The target was a DUF1492 domain-containing protein.

Target sequence: MTTKEYLSQVYLLSVRVRTKQQQAAELRNNISGVSGIDYSGIKVQVTPTPKMQDSIDRLISLEELIAQEILELEQKKEKIVNQINRLRSPLHIQILKMRYIDFLGWEKIAKQTKYSTRQIYRLHQNAIREFQERNKI

Starting nanobody (VHH), numbered sequentially along the chain: QVQLVESGGGLVQAGGSLRLSCAASGSILFIAEMGWYRQAPGKERELVAAIENLSGSTYYADSVKGRFTISRDNAKNTVYLQMNSLKPEDTAVYYCAASPITDDEDYWGQGTQVTVSS

The predicted pose of the binder on its target:
């Protein structure tokens, strides 16, 4: 695994969590749409059908998986942030955090740091090298 | 590799509207941010609007706030720029950009001309 692939894990795990959260939200909306409560017409409580109960079970299982993956993400993010903080160069720390923790694009990083895009590409390469040396990755 | 294909540019009168589209293909899973930049002749390229994939957070240059809206259709892997109340100073080549988290550089589309006549 390359150093850039290692640092990109925070983003990839975040995407995985977000995707599952979206799936859970869709499933939750489908369940709510079937079991709606409407006081305008005095609605009777709906007993779950076998198919509705299967959907509820899948939602519970998905939410448990999401909770586990959020913990994995938080642990990985903490480890990577700590490893970034071990660098001696404050500018390298800033660039790696902006890129791999905050997910900013290169042009935006250049604008916010007031460096040229070419300078940012060079600084990034140097930051990766320092990360590798400091963390042996 | 990421490939970006822009469309929707053209000639429009001041006060008019255009909608730009940017379709992304290839290794799109890793794209953390997409945005629109513009460059008028003799001027520096400037960021117009950007949208972050995870949060949906948007950014707008002050010169376009309230007039331009960036949006994303995840099913089509397409980013849109709705440009309303166009002014002659919006005349430029508009470029779509994508920033994959794993890459050292951004990817750029070919550009689409937007011309706003008075």
């Amino acid at each position: 695994m390359t150093t850039k692939e290692y640092l990109s894990q925070v983003y990839l795990l975040s995407v995985r969590v977000r995707t599952k959260q979206q799936q859970a939200a869709e499933l939750r909306n489908n369940i709510s749409g079937v079991s709606g409560i409407d006081y305008s017409g005095i609605k009777v409580q709906v007993t779950p059908t076998p198919k509705m109960q299967d959907s509820i079970d899948r939602l519970i299982s998905l939410e448990e998986l999401i909770a586990q993956e959020i913990l994995e993400l938080e642990q990985k993010k903490e480890k990577i942030v700590n490893q970034i903080n071990r660098l001696r160069s404050p500018l390298h720390i800033q660039i790696l955090k902006m890129r791999y923790i905050d997910f900013l694009g290169w042009e935006k990083i250049a604008k916010q740091t007031k460096y040229s895009t070419r300078q940012i590409y060079r600084l990034h390469q140097n930051a990766i090298r320092e990360f590798q040396e400091r963390n042996k990755i | 590799q990421v490939q970006l294909v822009e469309s929707g540019g053209g000639l429009v009168q001041a006060g008019g509207s255009l909608r730009l589209s940017c379709a992304a293909s290839g290794s799109i899973l890793f794209i953390a941010e997409m945005g629109w930049y513009r460059q008028a002749p003799g001027k520096e390229r400037e960021l117009v609007a950007a949208i972050e994939n995870l949060s949906g957070s948007t950014y707008y240059a002050d010169s376009v706030k309230g007039r331009f809206t960036i949006s994303r259709d995840n099913a089509k892997n397409t980013v849109y720029l709705q440009m309303n109340s166009l002014k002659p100073e919006d005349t430029a080549v508009y470029y779509c950009a994508a920033s994959p988290i794993t890459d050292d550089e951004d990817y750029w589309g070919q550009g689409t001309q937007v011309t706003v006549s008075s």

All structures and binding effects described here were predicted by computation, and none was measured.

The first mutant combined F30G in CDR1 with P100V in CDR3 and was predicted to hold the target more tightly than the starting nanobody. F30 had rested against target L12, whereas glycine only grazed target Y11 and L12. V100 kept the backbone hydrogen bond that proline had made to target R99. Elsewhere, binder E52 gained a salt bridge to target K108, and binder L54 settled against target R18. Both changes allowed more backbone freedom, which may have let the loops fit better, although this comparison could not separate their effects. The mutant became the working design.

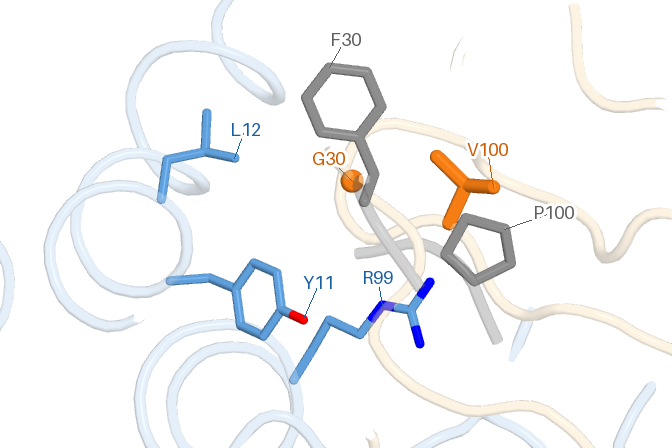
F30G and P100V are shown with target Y11, L12 and R99, with old side chains in gray, new ones in orange and target residues in blue. Each close-up shows one of several predicted models, with close polar atoms joined by dashes; the text counts only contacts that most of the models share.

Introducing T102S and D103E into CDR3 increased the predicted affinity. Serine, like threonine, lay at the margin of target K4 and S8. E103 retained the backbone hydrogen bond to target R99 and added one to target W106, while binder L29 came to rest on target L12. Because the bonds at position 103 used the main chain, a small adjustment of the loop was a likelier explanation than any new side-chain pairing. Both changes were carried forward.

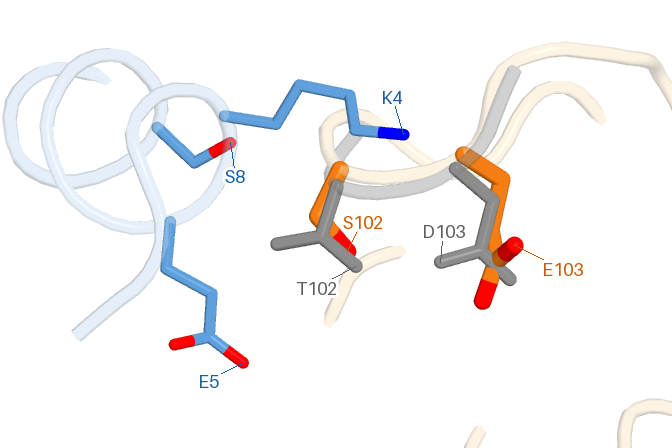
T102S and D103E are shown with target K4, E5 and S8.

V100P, which restored the original proline, was judged a large setback for predicted binding. Either residue made the backbone hydrogen bond to target R99, so the local contact did not explain the result. Farther away, binder N53 lost its hydrogen bonds to target R18 and binder D104 no longer lay against target K4, although binder E33 and L54 gained bonds to target G105 and R18, respectively. Proline restricts the backbone and lacks an amide hydrogen, and it may have held CDR3 in a less suitable shape. Valine was retained.

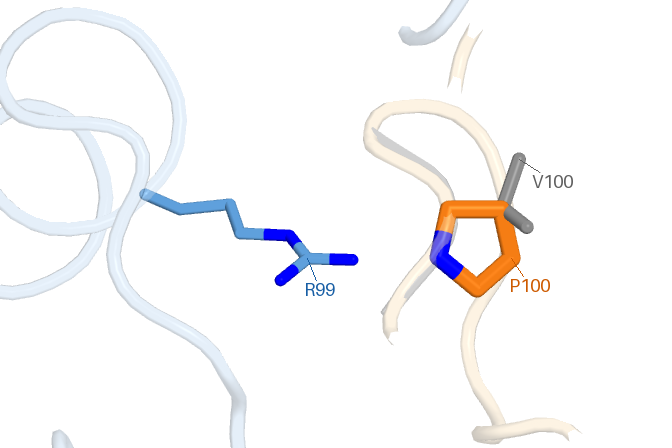
V100P is shown with target R99.

Mutant A32N, in CDR1, behaved in the model as an improved binder. Alanine had simply sat against target Y11. Asparagine preserved that contact and also formed a hydrogen bond to the backbone of target F103, in a loop between helices. Binder L54 gained a backbone hydrogen bond to target R18 as binder N53 gave up its side-chain bond to the same residue. Loops often leave main-chain groups available for pairing, and a short amide able to reach one plausibly accounted for the gain. A32N joined the working design.

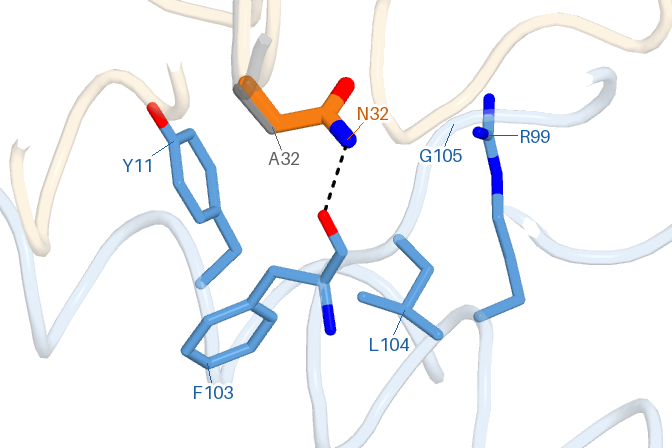
A32N is shown with target Y11, R99, F103, L104 and G105.

With N53I in CDR2, the target was expected to be held about as tightly as by the working design. N53 had made a hydrogen bond to target Y11 and a backbone hydrogen bond to target R18. Isoleucine made neither and only brushed Y11, while binder Y59 gained contact with target K108. The bonds of N53 therefore seemed dispensable, or else their loss was offset. The change was not adopted.

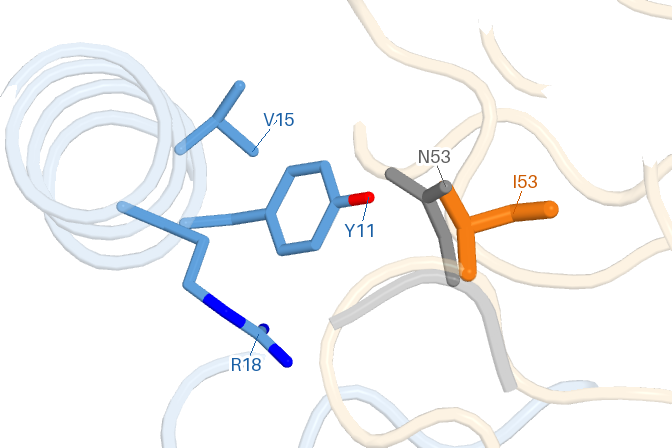
N53I is shown with target Y11, V15 and R18.

Introducing G30E into CDR1 left the predicted affinity essentially unchanged. Glutamate, like glycine, made only glancing contact with target Y11 and L12, neither of which offered a complementary charge. The position apparently had room for a side chain but gained nothing from an acidic one. Glycine stayed.

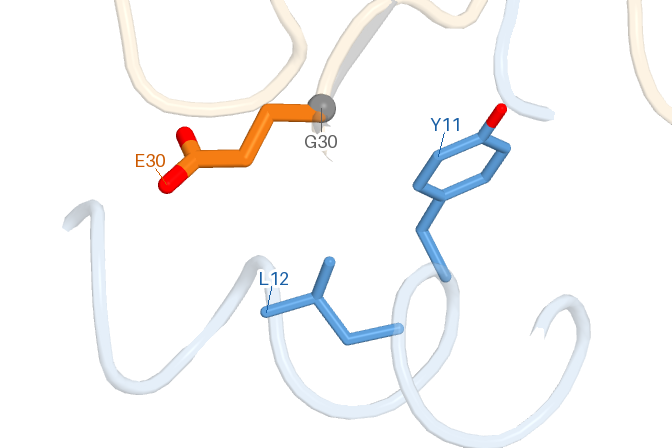
G30E is shown with target Y11 and L12.

The pairing of L54W in CDR2 with I101W in CDR3 was rated highly detrimental to predicted binding. L54 had nestled against target S14, V15, R18 and F103, and I101 against target S8, Y11, R99, Y100 and F103. The mutant could not be placed on the target with confidence, so no new contacts could be assigned. Both aliphatic side chains had been closely surrounded, suggesting that at least one site could not accommodate an indole ring. Neither change was kept.

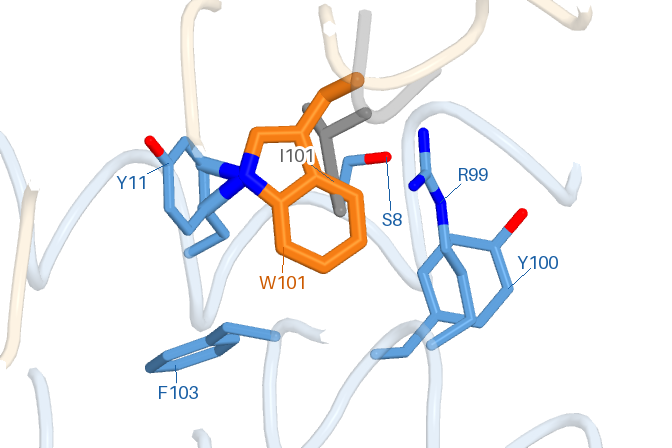
I101W is shown with target S8, Y11, R99, Y100 and F103.

Mutant E103W, in CDR3, was computed to bind comparably to the working design. Tryptophan kept the backbone hydrogen bond to target R99, lost the one to target W106 and found no surface to lie against. Tolerance of so large a difference in size and charge suggested that this side chain pointed away from the target. Glutamate was retained.

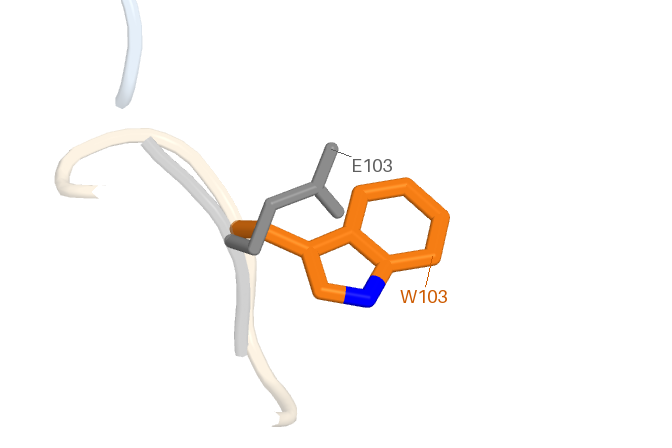
E103W is shown alone, with no target residue near enough to be drawn.

With I101W alone, the target was predicted to be held far more weakly. The close fit of isoleucine among target S8, Y11, R99, Y100 and F103 again gave way to a complex that could not be modelled reliably. This change was thus sufficient to produce a loss like that of the double tryptophan mutant, probably through crowding, and the effect of L54W remained unknown. It was discarded.

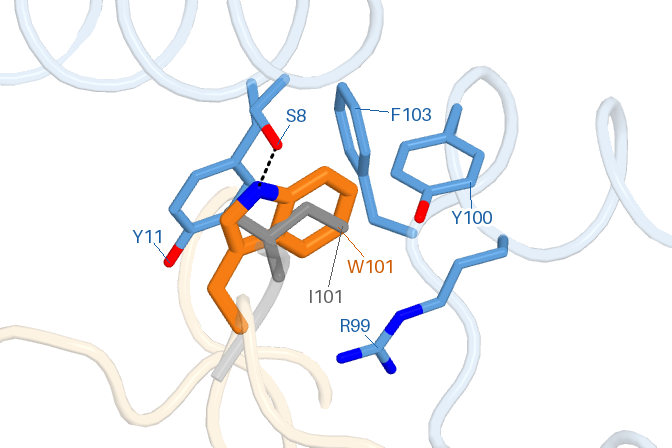
I101W is shown amid target S8, Y11, R99, Y100 and F103.

Introducing L29M into CDR1 together with I101L into CDR3 sharply decreased the predicted affinity. Methionine, like the leucine it replaced, only skimmed target Y11 and L12. L101 still met target Y11, R99 and F103, but no longer S8 or Y100. Binder S102 gained contacts with target E5 and S8, while binder E103 lost its backbone bond to target W106 and binder D104 its packing on target K4. Position 101 was the likelier cause, though I101L was not examined alone. Leucine matches isoleucine in size but branches farther from the backbone, so shape appeared to matter as well as bulk. Both changes were set aside.

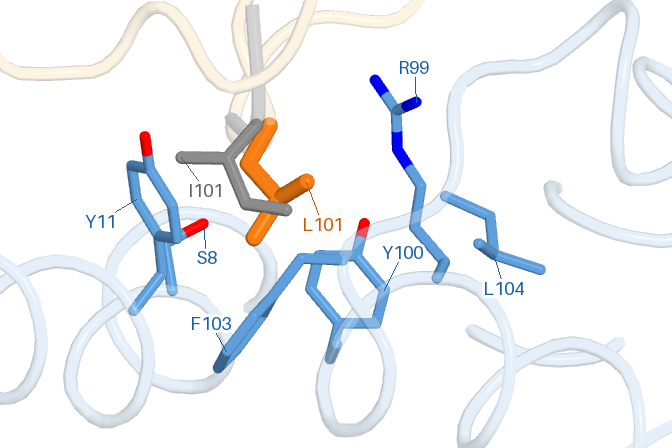
I101L is shown with target S8, Y11, R99, Y100, F103 and L104.

S99H, in CDR3, was judged very unfavorable for predicted binding. The serine had formed a hydrogen bond with target R99, whereas histidine made no persistent contact. Binder E103 also lost its backbone bonds to target R99 and W106, and binder D104 exchanged its packing on target K4 for target Y121. The larger side chain probably could not occupy the serine's place and disturbed the adjoining loop. Serine was kept.

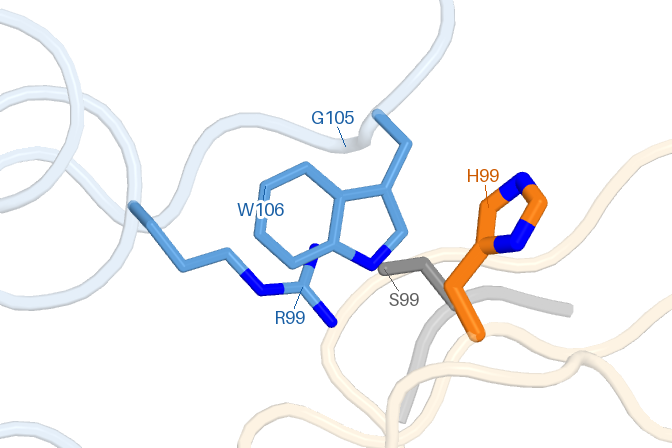
S99H is shown with target R99, G105 and W106.

The mutant carrying V100P and E105N in CDR3 behaved in the model as a severely compromised binder. Proline again preserved the backbone bond to target R99, but N105 lost the contact that glutamate had made with target Y121. Binder S99 and E103 both lost their bonds to target R99, and new contacts, including binder S102 with target E5 and binder D104 with target Y121, evidently did not compensate. Since V100P alone had caused a large predicted loss, no separate cost could be assigned to E105N. The working design was unchanged.

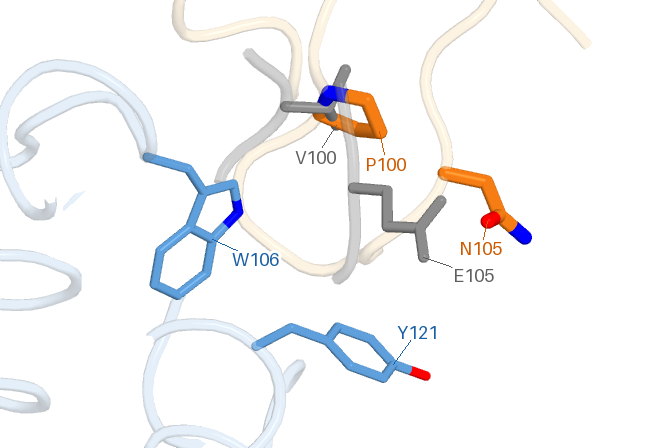
V100P and E105N are shown with target W106 and Y121.

With S102Y and D106N in CDR3, the target was expected to be held about equally tightly. Tyrosine lay against target E5 and S8, where serine had been only loosely associated with target K4 and S8, and binder I101 gained a backbone bond to S8. D106 had scarcely reached target W106 and Y121, whereas the neutral N106 formed a hydrogen bond with the acidic target E107. These added contacts brought no net benefit, perhaps because they lay at the exposed rim of the interface. Neither change was carried forward.

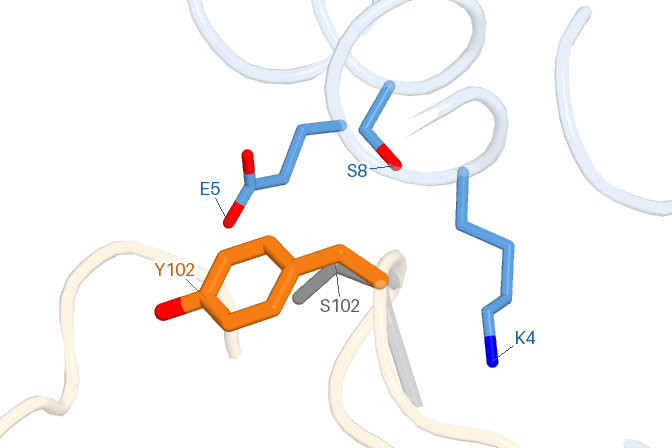
S102Y is shown with target K4, E5 and S8.

Introducing N53H and L54V into CDR2 greatly decreased the predicted affinity. Histidine lost the hydrogen bonds of N53 and made only slight contact with target Y11 and V15. Valine kept the backbone bond to target R18 but lay against target Y11, giving up the leucine's packing on target S14, V15, R18 and F103. The salt bridge between binder E52 and target K108 also disappeared. As N53I had been tolerated, the shorter side chain at position 54 was the more probable cause, although a penalty from histidine could not be excluded. The mutant was dropped.

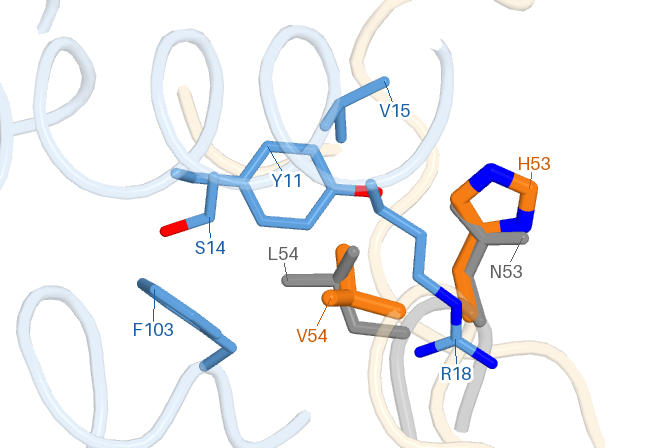
N53H and L54V are shown with target Y11, S14, V15, R18 and F103.

The combination of N53I in CDR2 and D106I in CDR3 was rated about neutral for predicted binding. I53 again gave up the bonds to target Y11 and R18, and I106, like aspartate, stayed at the fringe of target Y121. Binder S102 gained contact with target E5 and binder D104 a hydrogen bond to target H124, while binder E103 lost its bond to target W106. Neither position appeared to require a polar residue or to reward a hydrophobic one. The changes were not retained.

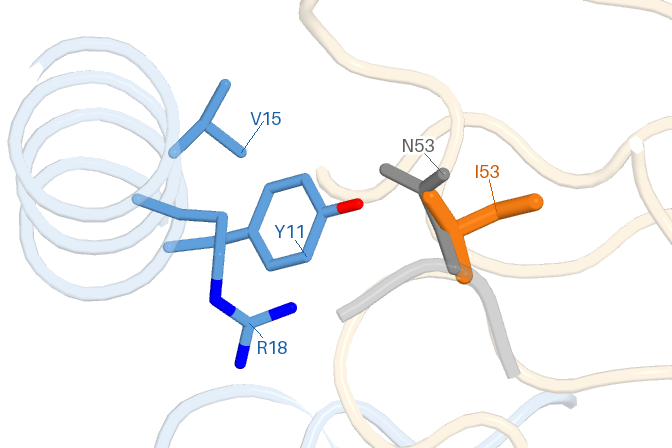
N53I is shown with target Y11, V15 and R18.

Mutant S99T, in CDR3, was computed to be a much poorer binder. Although threonine preserved the hydroxyl group, it lost the hydrogen bond to target R99 and only grazed target R99, G105 and W106. Binder D104 also lost its packing on target K4. Together with S99H, this suggested a site so confined that even an added methyl group kept the hydroxyl from its partner. Serine remained.

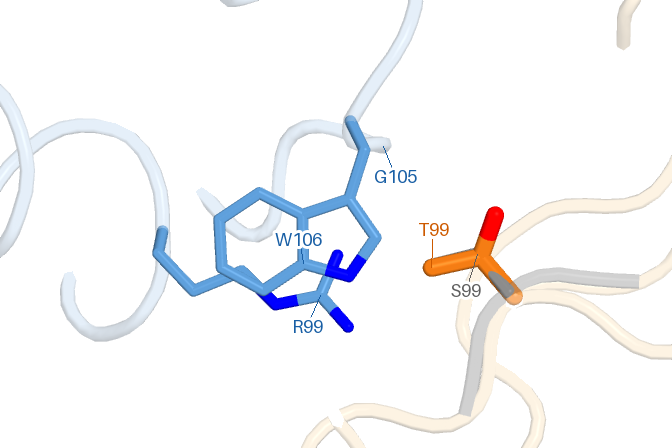
S99T is shown with target R99, G105 and W106.

The best design overall was the one completed by A32N, carrying F30G, A32N, P100V, T102S and D103E. Its interface was modelled with confidence, and it was predicted to bind far better than the starting nanobody.

Final sequence: QVQLVESGGGLVQAGGSLRLSCAASGSILGINEMGWYRQAPGKERELVAAIENLSGSTYYADSVKGRFTISRDNAKNTVYLQMNSLKPEDTAVYYCAASVISEDEDYWGQGTQVTVSS

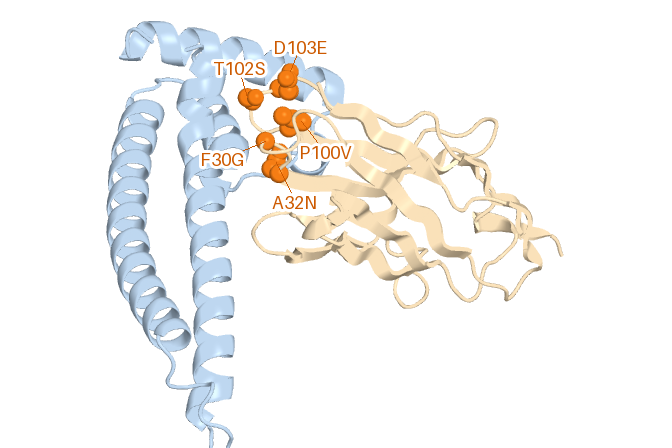
The whole final complex is shown with the target in pale blue, the binder in pale orange and the side chains that differ from the start as orange spheres.

Overall, the predictions favored a binder that fitted closely around target Y11, R99 and F103. In CDR3, they favored serine at position 99 to bond with target R99, valine over proline at 100, and isoleucine at 101 to fill the site lined by target S8, Y11, R99, Y100 and F103. They also favored asparagine at binder position 32 to reach the backbone of target F103 and, on less direct evidence, leucine at 54 to cover target S14, V15, R18 and F103. Salt bridges from binder E52 to target K108 and from binder D104 to target K4 flanked this core, but neither binder residue was varied. Binder positions 30, 53, 102, 103 and 106 accepted quite different side chains with little predicted effect. The changes to avoid were larger residues at 99, proline at 100 and tryptophan at 101, and probably also leucine at 101 and valine at 54.